# Antibody mutations against HRAS-like suppressor 3

Target, HRAS-like suppressor 3: MDHEEKSVKLKPGDLIEIDRGIYQHWAVYVGDGFVVHLASTSEGPGAGSMSVFTDRAMVKKEKLTDVLGNDKCRINNSKDENYHPHPAQVIVKEACGWVGTVLPYSITRQNCEHFVNVLRYGKAESRSGSTP

Starting antibody Fv, numbered sequentially along each chain: VH: QVQLVQSGAEVKKPGASVKVSCKASGYTFTSDIMNWVRQAPRQGLEWMGMINPDSGITRYAQKFKDRVTMTRDTSTSTVYMELSSLRSEDTAVYYCARAGSIGGFILDIDYWGQGTLVTVSS VL: DIVMTQTPLSLSVTPGQPASISCRSSESSVRKNQKPIIYWYLHKPGQPPQLLIYLIYVRLSGVPDRFSGSGSGTDFTLKISRVEAEDVGVYYCMQLEDDILTFGGGTKVEIK

The predicted pose of the binder on its target:
């Protein structure tokens, strides 16, 4: 993380928004340069066979620098104004507890934001169906 | 506005087959998995299987895998469940049920058809 | 396929008193140090089943905070801190694993 980590101290439990150009990726900082995030994978169940689901995602713990690559990021805890965040140690414990879990995945990468908000705030947005 | 409308009640004899239809409206039919769940009298919910309406790929509960076939017709936004070699124990209300997503990644069953009573009697 | 065992089969609760419903998975189908995907549904008379809790403990928006979920490994619990008349119905846990959904046997909650 070129700019954000060098100029702003990251704290465990912080939500990190990564600018991938045409979409945003989200992760939660868990300390020691690591993040937990929901990452798409081709190695999940059904990789060599027909799967009912379009894709799969795995909760991964990875170095922030590896997840970031050349992209820019920022700390984005903006929902703190609307929701009470869990204590940082709770956020980290829950994030790490989900590592390795494979989730059936619909087609949008915006789902990463929902996942980290569940971890930091314990709340979910209203159900997002396929209808407006 | 999401609606799942199922075909009407059926009475069958043991050994026959039944094919229940479920017509979807109010959403993009191919975007969401469709499940079939049944409930026998005085029993709990029992998941039978699911179909991806886009690919046609299915997944069945072990109990039903040799007797159930799920198909779909994308031109009419309709899924079908066919259960063969019927027994009296198959008397139940059969539901189609859409799997939506919470936050785009949490699969959950969110909309249910009205149910189709299938009675198997000699 | 896994089997989800719920206890008790029924509860009769005085209004305003707590209720606790347990659900056990027949095997740890989760790889070590992985949490399973667990849901809780309420099936009220004359209505379709409705989701209350997902990811073991996360309440769906609009679900009252008297409902809470917890658990780990193979053992999961739904608690209702103060049962109200509109809470009557049959509660189901459900697990998703390897593209298979498995309902528990249900727990009927009644007001006495």
């Amino acid at each position: 993380m070129d700019h954000e980590e060098k100029s702003v101290k990251l704290k465990p439990g912080d939500l990190i928004e990564i600018d991938r150009g045409i979409y945003q990726h989200w992760a939660v900082y868990v300390g020691d340069g690591f993040v937990v995030h929901l990452a798409s994978t081709s190695e999940g169940p059904g990789a060599g066979s027909m799967s009912v689901f379009t894709d799969r995602a795995m909760v991964k713990k990875e170095k922030l620098t590896d997840v970031l690559g050349n992209d820019k990021c920022r700390i984005n805890n903006s929902k703190d104004e609307n929701y009470h965040p869990h204590p940082a140690q709770v956020i980290v414990k829950e994030a790490c507890g989900w590592v390795g879990t494979v989730l059936p995945y619909s087609i949008t990468r915006q789902n990463c934001e929902h996942f980290v908000n569940v971890l930091r705030y314990g709340k979910a947005e209203s159900r997002s169906g396929s209808t407006p | 506005q999401v609606q799942l409308v199922q075909s009407g009640a059926e009475v069958k004899k043991p050994g026959a087959s039944v094919k229940v239809s479920c017509k979807a409206s109010g959403y993009t039919f191919t975007s969401d998995i469709m499940n079939w769940v049944r409930q026998a009298p005085r029993q709990g919910l029992e998941w039978m299987g699911m179909i991806n309406p886009d690919s046609g790929i299915t997944r069945y509960a072990q109990k039903f895998k040799d007797r159930v076939t799920m198909t779909r017709d994308t031109s009419t936004s309709t899924v079908y469940m066919e259960l063969s070699s019927l027994r009296s124990e198959d008397t139940a209300v059969y539901y189609c049920a859409r799997a939506g997503s919470i936050g785009g990644f949490i699969l959950d069953i969110d909309y249910w058809g009205q149910g189709t009573l299938v009675t198997v009697s000699s | 396929d896994i089997v989800m065992t719920q206890t008790p089969l029924s509860l009769s609760v005085t209004p305003g008193q707590p209720a606790s419903i347990s659900c056990r998975s027949s095997e740890s189908s989760v790889r070590k140090n992985q949490k399973p995907i667990i849901y809780w549904y309420l099936h009220k008379p004359g209505q379709p089943p409705q989701l209350l809790i997902y990811l073991i403990y996360v309440r769906l928006s609009g679900v009252p905070d008297r409902f809470s979920g917890s658990g780990s490994g193979t053992d999961f619990t739904l608690k209702i801190s103060r049962v109200e008349a509109e809470d009557v119905g049959v509660y189901y846990c459900m697990q998703l694993e390897d593209d298979i959904l498995t309902f528990g046997g249900g727990t009927k909650v009644e007001i006495k």

All structures and binding changes here are computed predictions, unconfirmed by measurement.

## Step 1

Where does a variant with glutamate in place of VH Ser101 and leucine in place of VH Phe105 land relative to the starting design?

Above it in predicted binding, so it becomes the baseline. The smaller leucine keeps target His114 and Phe115 but gives up Leu38, Leu103, Tyr105 and Asn111. The glutamate, like the serine, only grazes the target, while VH Asp110 gains a salt bridge to target Arg127. These contacts do not clearly explain the gain.

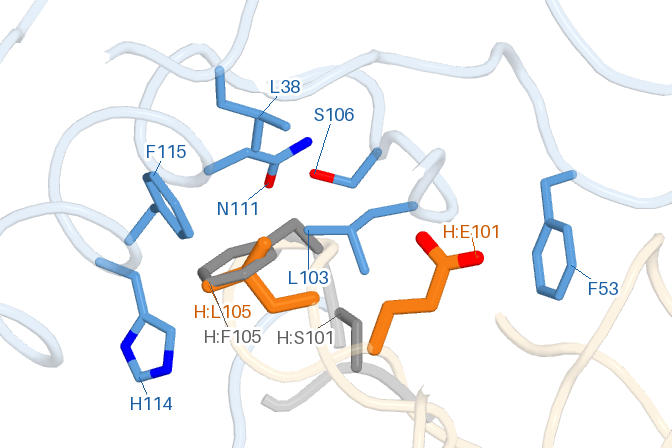
VH Leu105 and Glu101 (orange) and the old side chains (gray), with target Ser106, His114 and Phe115 (blue). Each close-up shows one of several predicted models, with close polar atoms joined by dashes; the text goes by what most predictions agree on, which may be fewer bonds.

## Step 2

If the baseline acquires valine in place of VH Ile102 and glutamate in place of VL Asp99, which way does binding move?

Probably nowhere: the prediction is flat, and the baseline stays. The longer glutamate keeps hydrogen bonds to target Ser51 and the Val52 backbone and adds packing there, perhaps offsetting a lost salt bridge to Arg56. VH 102 remains peripheral.

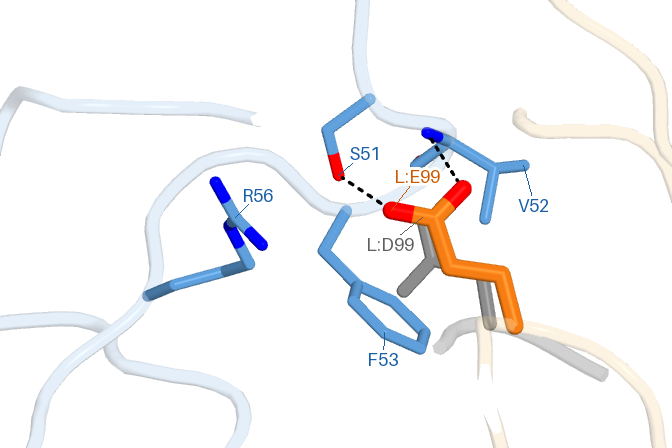
Glutamate at VL 99, with target Ser51, Val52 and Arg56.

## Step 3

What happens to complex formation with tyrosines in place of VH Arg59 and VH Leu107?

It is predicted to be strongly disfavoured. The leucine lies against target Phe53, where a tyrosine ring may not fit. The variant yields no reliable model, so either mutation could be responsible.

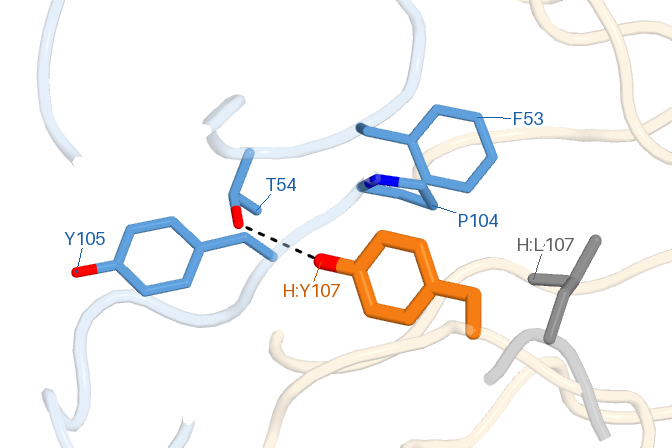
Tyrosine at VH 107, with target Phe53, Pro104 and Tyr105.

## Step 4

With phenylalanine in place of VH Leu105 and tyrosine in place of VL Arg59, does the binder hold on more firmly?

No, less firmly, by prediction. The phenylalanine regains target Leu38 and Leu103, and the tyrosine meets Lys123, but VL Gln34 loses its hold on target Gly100. Extra local packing need not improve the whole interface.

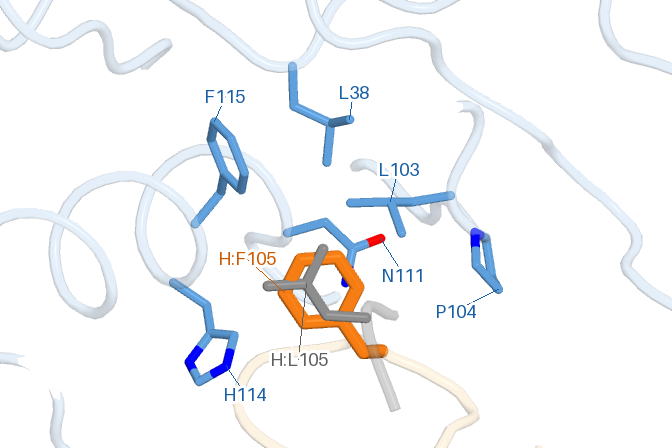
Phenylalanine at VH 105, with target Leu38, Leu103, His114 and Phe115.

## Step 5

Where does the design land with isoleucine in place of VH Leu107 and aspartate in place of VL Ile37?

Far below the baseline in predicted binding, with no dependable structure. The original residues touch target Phe53 and Leu103, respectively. Putting a charge beside that leucine is plausibly costly, though the VH mutation may contribute.

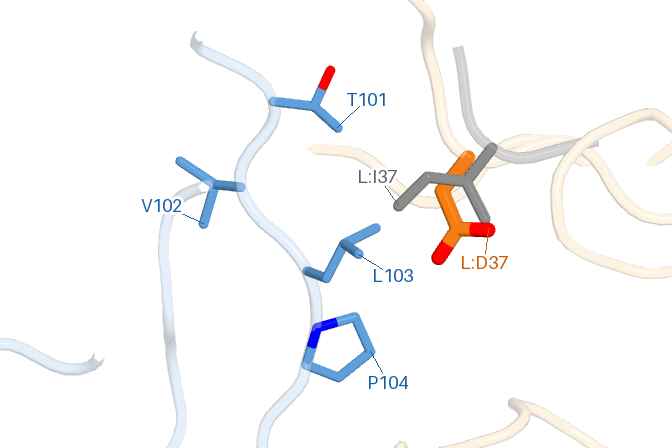
Aspartate at VL 37, with target Thr101 and Leu103.

## Step 6

Suppose the baseline takes lysine in place of VH Asp110 and phenylalanine in place of VL Ile37: where does binding go?

Sharply downward, the prediction says, and the binder's placement becomes uncertain. Lysine would turn the salt bridge with target Arg127 into repulsion, while phenylalanine may crowd target Leu103.

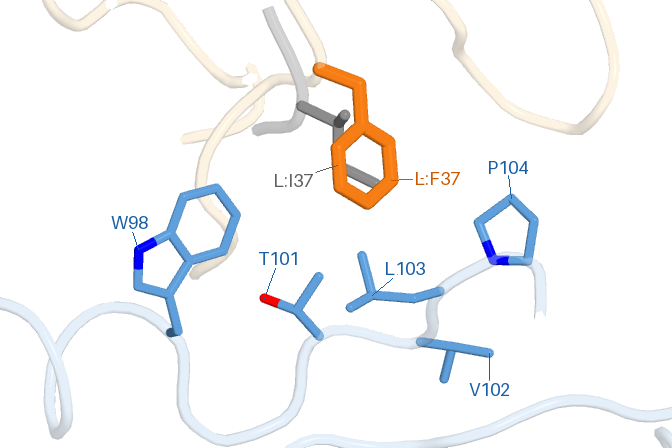
Phenylalanine at VL 37, with target Trp98, Thr101 and Leu103.

## Step 7

How does complex formation respond to tyrosine in place of VH Asn52 and proline in place of VL Ile37?

It is predicted to be about unaffected, so neither is kept. The tyrosine loses asparagine's hydrogen bond to the target Val52 backbone, while proline keeps Leu103 and adds Thr101. The binder shifts, shedding packing on target Val52 and Phe53, and a new salt bridge from VH Arg59 to target Asp55 may partly compensate.

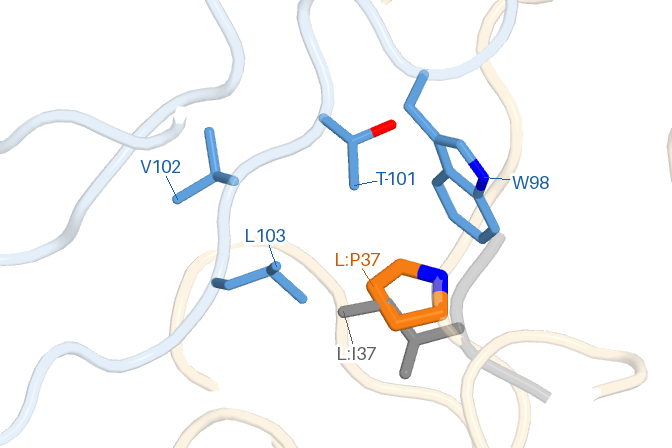
Proline at VL 37, with target Thr101 and Leu103.

## Step 8

Is the grip firmer with phenylalanine in place of VL Ile56 and tyrosine in place of VL Val58?

No, it is predicted to be weaker. The tyrosine keeps target Val118 and trades Ala124 for a hydrogen bond to Glu94, but phenylalanine loses isoleucine's contact with Trp98. That loss, with the broken salt bridge from VH Asp110 to target Arg127, may outweigh the new bond.

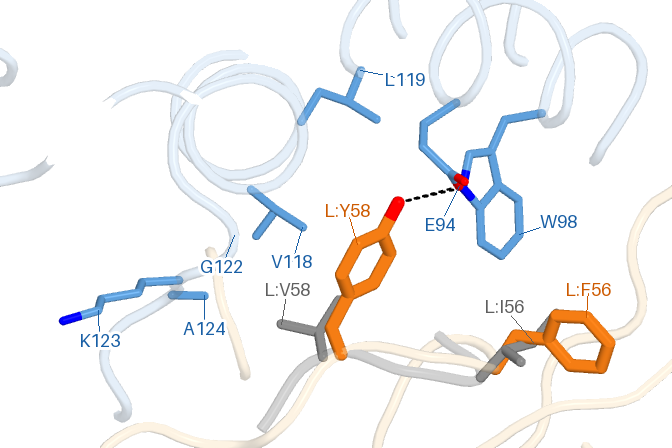
VL Phe56 and Tyr58, with target Glu94, Trp98 and Val118.

## Step 9

Where does a variant with phenylalanine in place of VH Gly103 and glycine in place of VL Pro36 rank?

Below the baseline in predicted binding. The ring adds packing against target His114 and Ala124 through Arg127, while VL Tyr54 loses target Ala124. VL 36 only brushes target Trp98 either way. The contacts leave the drop unexplained; altered loop flexibility is one possibility.

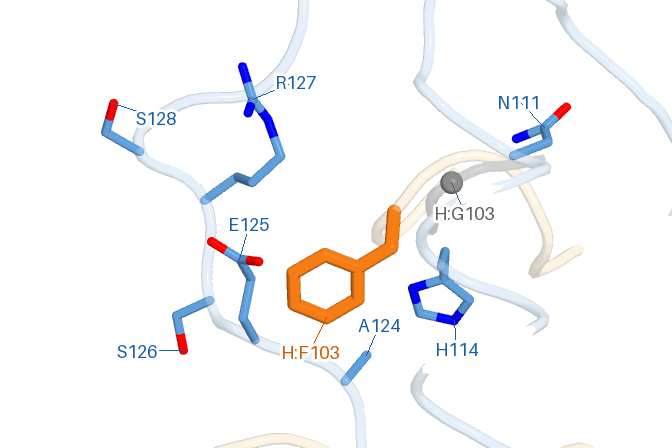
Phenylalanine at VH 103, with target His114, Ala124 and Arg127.

## Step 10

If the baseline acquires aspartate in place of VH Gly103 and glutamate in place of VL Asp99, which way does binding move?

Upward, by prediction, and both are carried forward. Where glycine made only glancing contact, the aspartate rests on target Ala124 and hydrogen-bonds through its backbone to His114. The glutamate again trades target Arg56 for packing on Ser51 and Val52. Its flat result in step 2 points toward the aspartate, but neither mutation is tested alone.

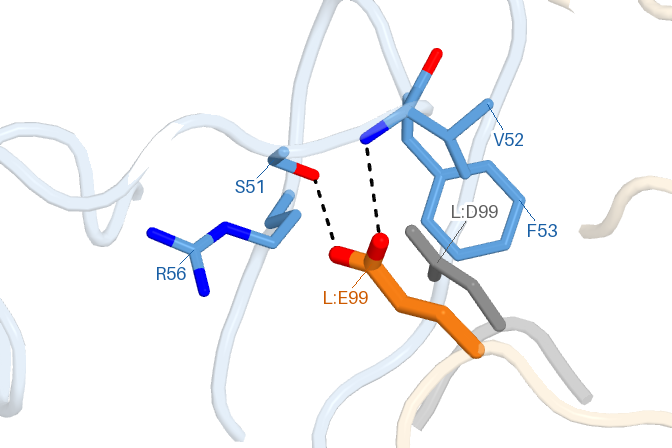
Glutamate at VL 99, with target Ser51, Val52, Phe53 and Arg56.

## Step 11

What do aspartate in place of VH Glu101 and isoleucine in place of VH Leu105 do to complex formation?

They are predicted to disfavour it strongly. The shorter acid still bonds to target Ser106 but loses Thr108, and isoleucine keeps His114 and Phe115 but loses Asn111. Reach and branching may matter even when chemistry is conserved.

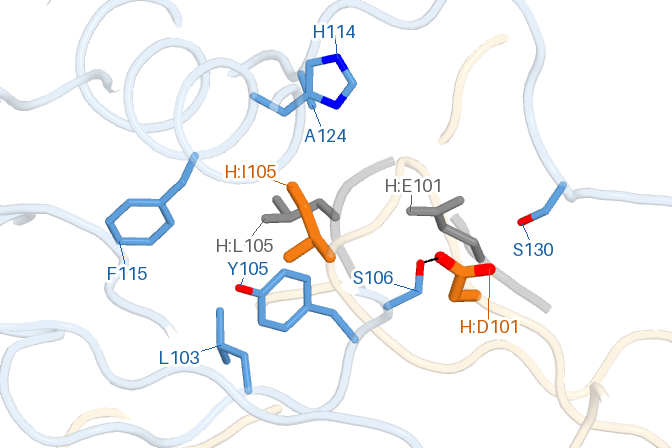
VH Asp101 and Ile105, with target Ser106, His114 and Phe115.

## Step 12

Does the binder hold more firmly with isoleucine in place of VH Ser31 and proline in place of VL Glu99?

No, far less firmly in the prediction, which settles on no trustworthy structure. Proline cannot reproduce glutamate's hydrogen bonds to target Ser51 and Val52. That seems the likelier cause, since VH Ser31 only skims target Ile107.

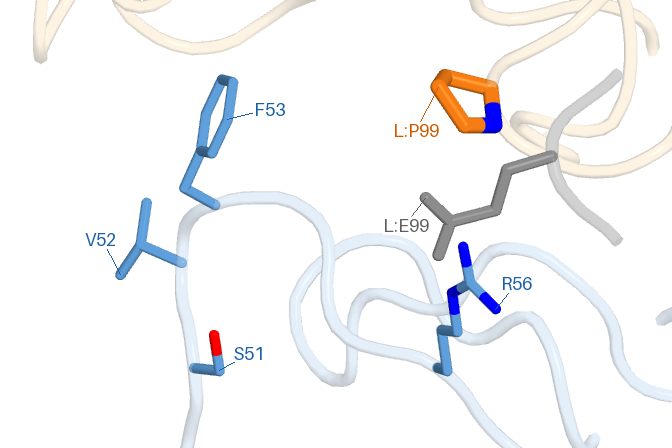
Proline at VL 99, with target Ser51, Val52 and Phe53.

## Step 13

Where does the design land with glutamate in place of VH Ile57 and tyrosine in place of VH Glu101?

Below the baseline in computed binding. VH 57 keeps target Val52 but loses Met50 and Ser51, suggesting that a charge suits this patch poorly. The tyrosine exchanges hydrogen bonds to target Ser106 and Thr108 for packing along Pro104 to Ser106, possibly another poor trade.

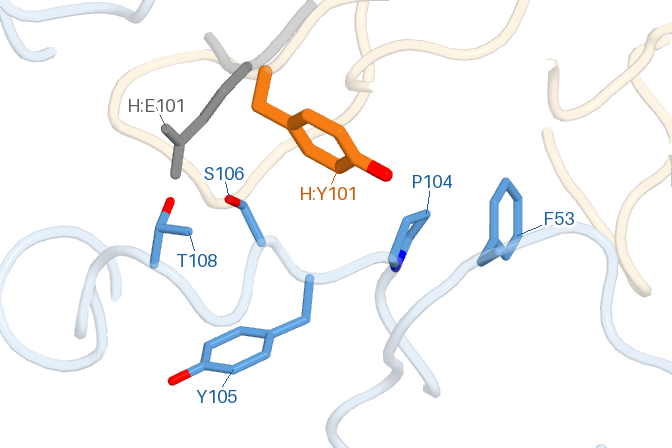
Tyrosine at VH 101, with target Pro104, Tyr105, Ser106 and Thr108.

## Step 14

Given valine in place of VH Leu107 and lysine in place of VL Arg31, where does binding go?

It is expected to stay about level, and the baseline stands. Valine loses target Phe53 but retains packing on Pro104 and Tyr105 and the backbone hydrogen bond to Pro104, which apparently suffices. Neither residue at VL 31 steadily touches the target.

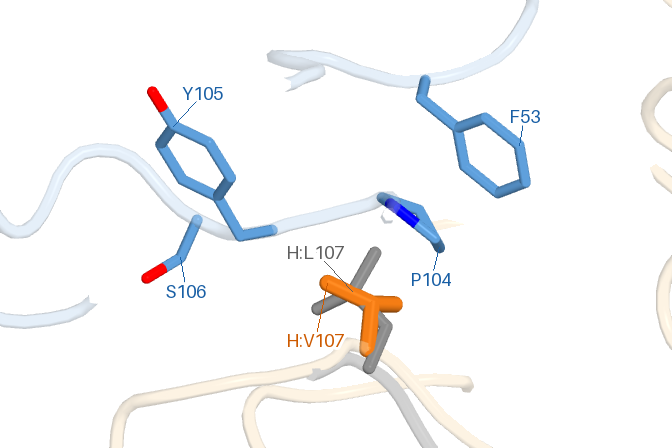
Valine at VH 107, with target Phe53, Pro104 and Tyr105.

## Step 15

How does complex formation fare with alanine in place of VH Ser31 and lysine in place of VL Glu99?

It is predicted to be heavily disfavoured, with no reliable bound arrangement. The serine makes little contact, so suspicion falls on lysine, which removes the hydrogen-bond acceptor for target Ser51 and Val52 and may repel Arg56.

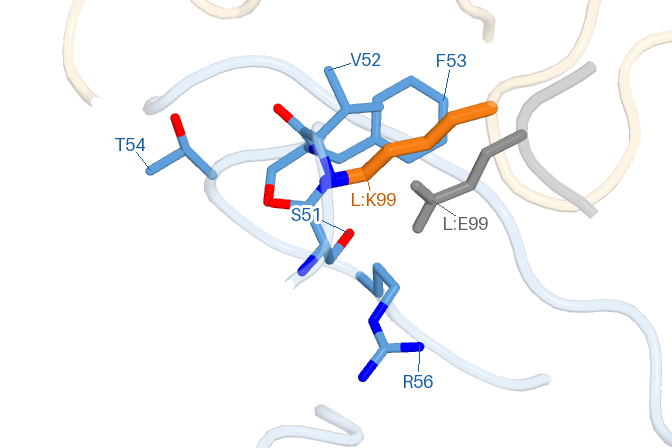
Lysine at VL 99, overlaid on the baseline's pose, with target Ser51, Val52 and Arg56.

## Step 16

Is the hold firmer with valine in place of VH Ile102 and alanine in place of VH Asp108?

Yes, it is predicted to be firmer, and both join the baseline. Neither position steadily contacts the target before or after, so the effect is probably indirect. VH Leu105 and Ile106 now meet target Leu103 as VL Ile37 leaves it, suggesting that the VH loop settles differently.

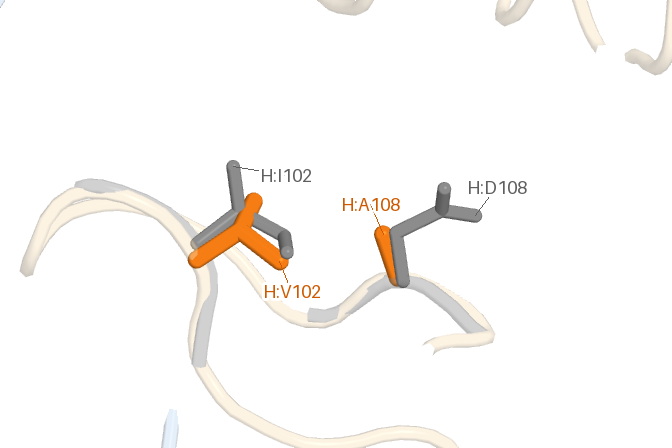
VH Val102 and Ala108, with no target residue near enough to draw.

## Step 17

Where does a variant with threonine in place of VH Glu101 and leucine in place of VL Glu99 land?

Far below the baseline in predicted binding. Threonine touches target Tyr105 but loses the hydrogen bonds to the Ser106 and Ile107 backbone. Leucine leaves target Ser51 through Phe53 and merely grazes Pro104. Losing both polar anchors plausibly explains the fall.

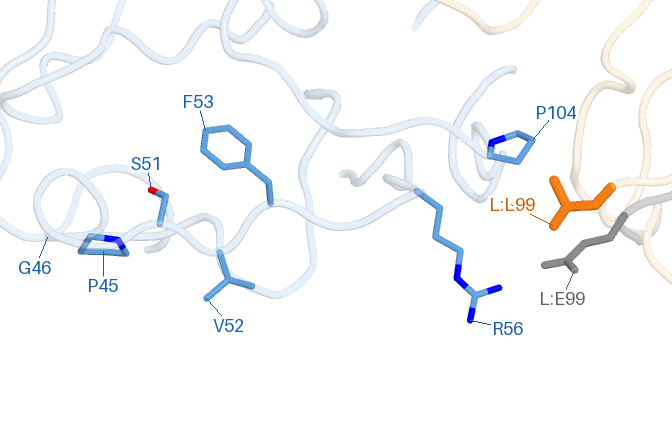
Leucine at VL 99, with target Ser51, Val52, Phe53 and Pro104.

## What this target wants from a binder

The best design comes from step 16 and is predicted to bind far better than the start. It carries VH Glu101, Val102, Asp103, Leu105 and Ala108, plus VL Glu99.

Its sequence: VH: QVQLVQSGAEVKKPGASVKVSCKASGYTFTSDIMNWVRQAPRQGLEWMGMINPDSGITRYAQKFKDRVTMTRDTSTSTVYMELSSLRSEDTAVYYCARAGEVDGLILAIDYWGQGTLVTVSS VL: DIVMTQTPLSLSVTPGQPASISCRSSESSVRKNQKPIIYWYLHKPGQPPQLLIYLIYVRLSGVPDRFSGSGSGTDFTLKISRVEAEDVGVYYCMQLEDEILTFGGGTKVEIK

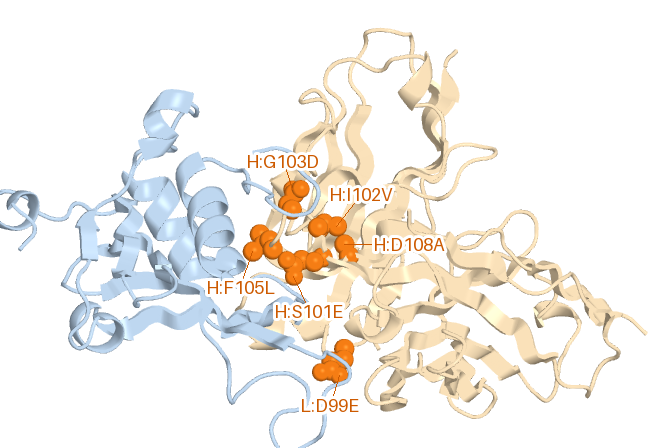
The final complex, with the target pale blue, the binder pale orange and side chains that differ from the start as orange spheres.

The predictions favour two glutamate anchors: VH 101 reaching target Ser106 through Thr108, and VL 99 beside target Ser51 through Phe53, where aspartate also serves.

They also favour moderately sized aliphatic side chains: VH Leu105 on target His114 and Phe115, leucine or valine at VH 107 on target Pro104, VH Ile57 on target Met50 through Val52, and VL Ile56 on target Trp98. VL 37, near target Thr101 and Leu103, suits isoleucine and tolerates proline.

Because the mutations come in pairs, individual effects remain inferences. Still, the predictions argue against removing either acid, shortening VH Glu101, branching VH 105 as isoleucine, charging VH 57 or VL 37, and placing aromatic rings at VH 103, VH 107, VL 37 or VL 56.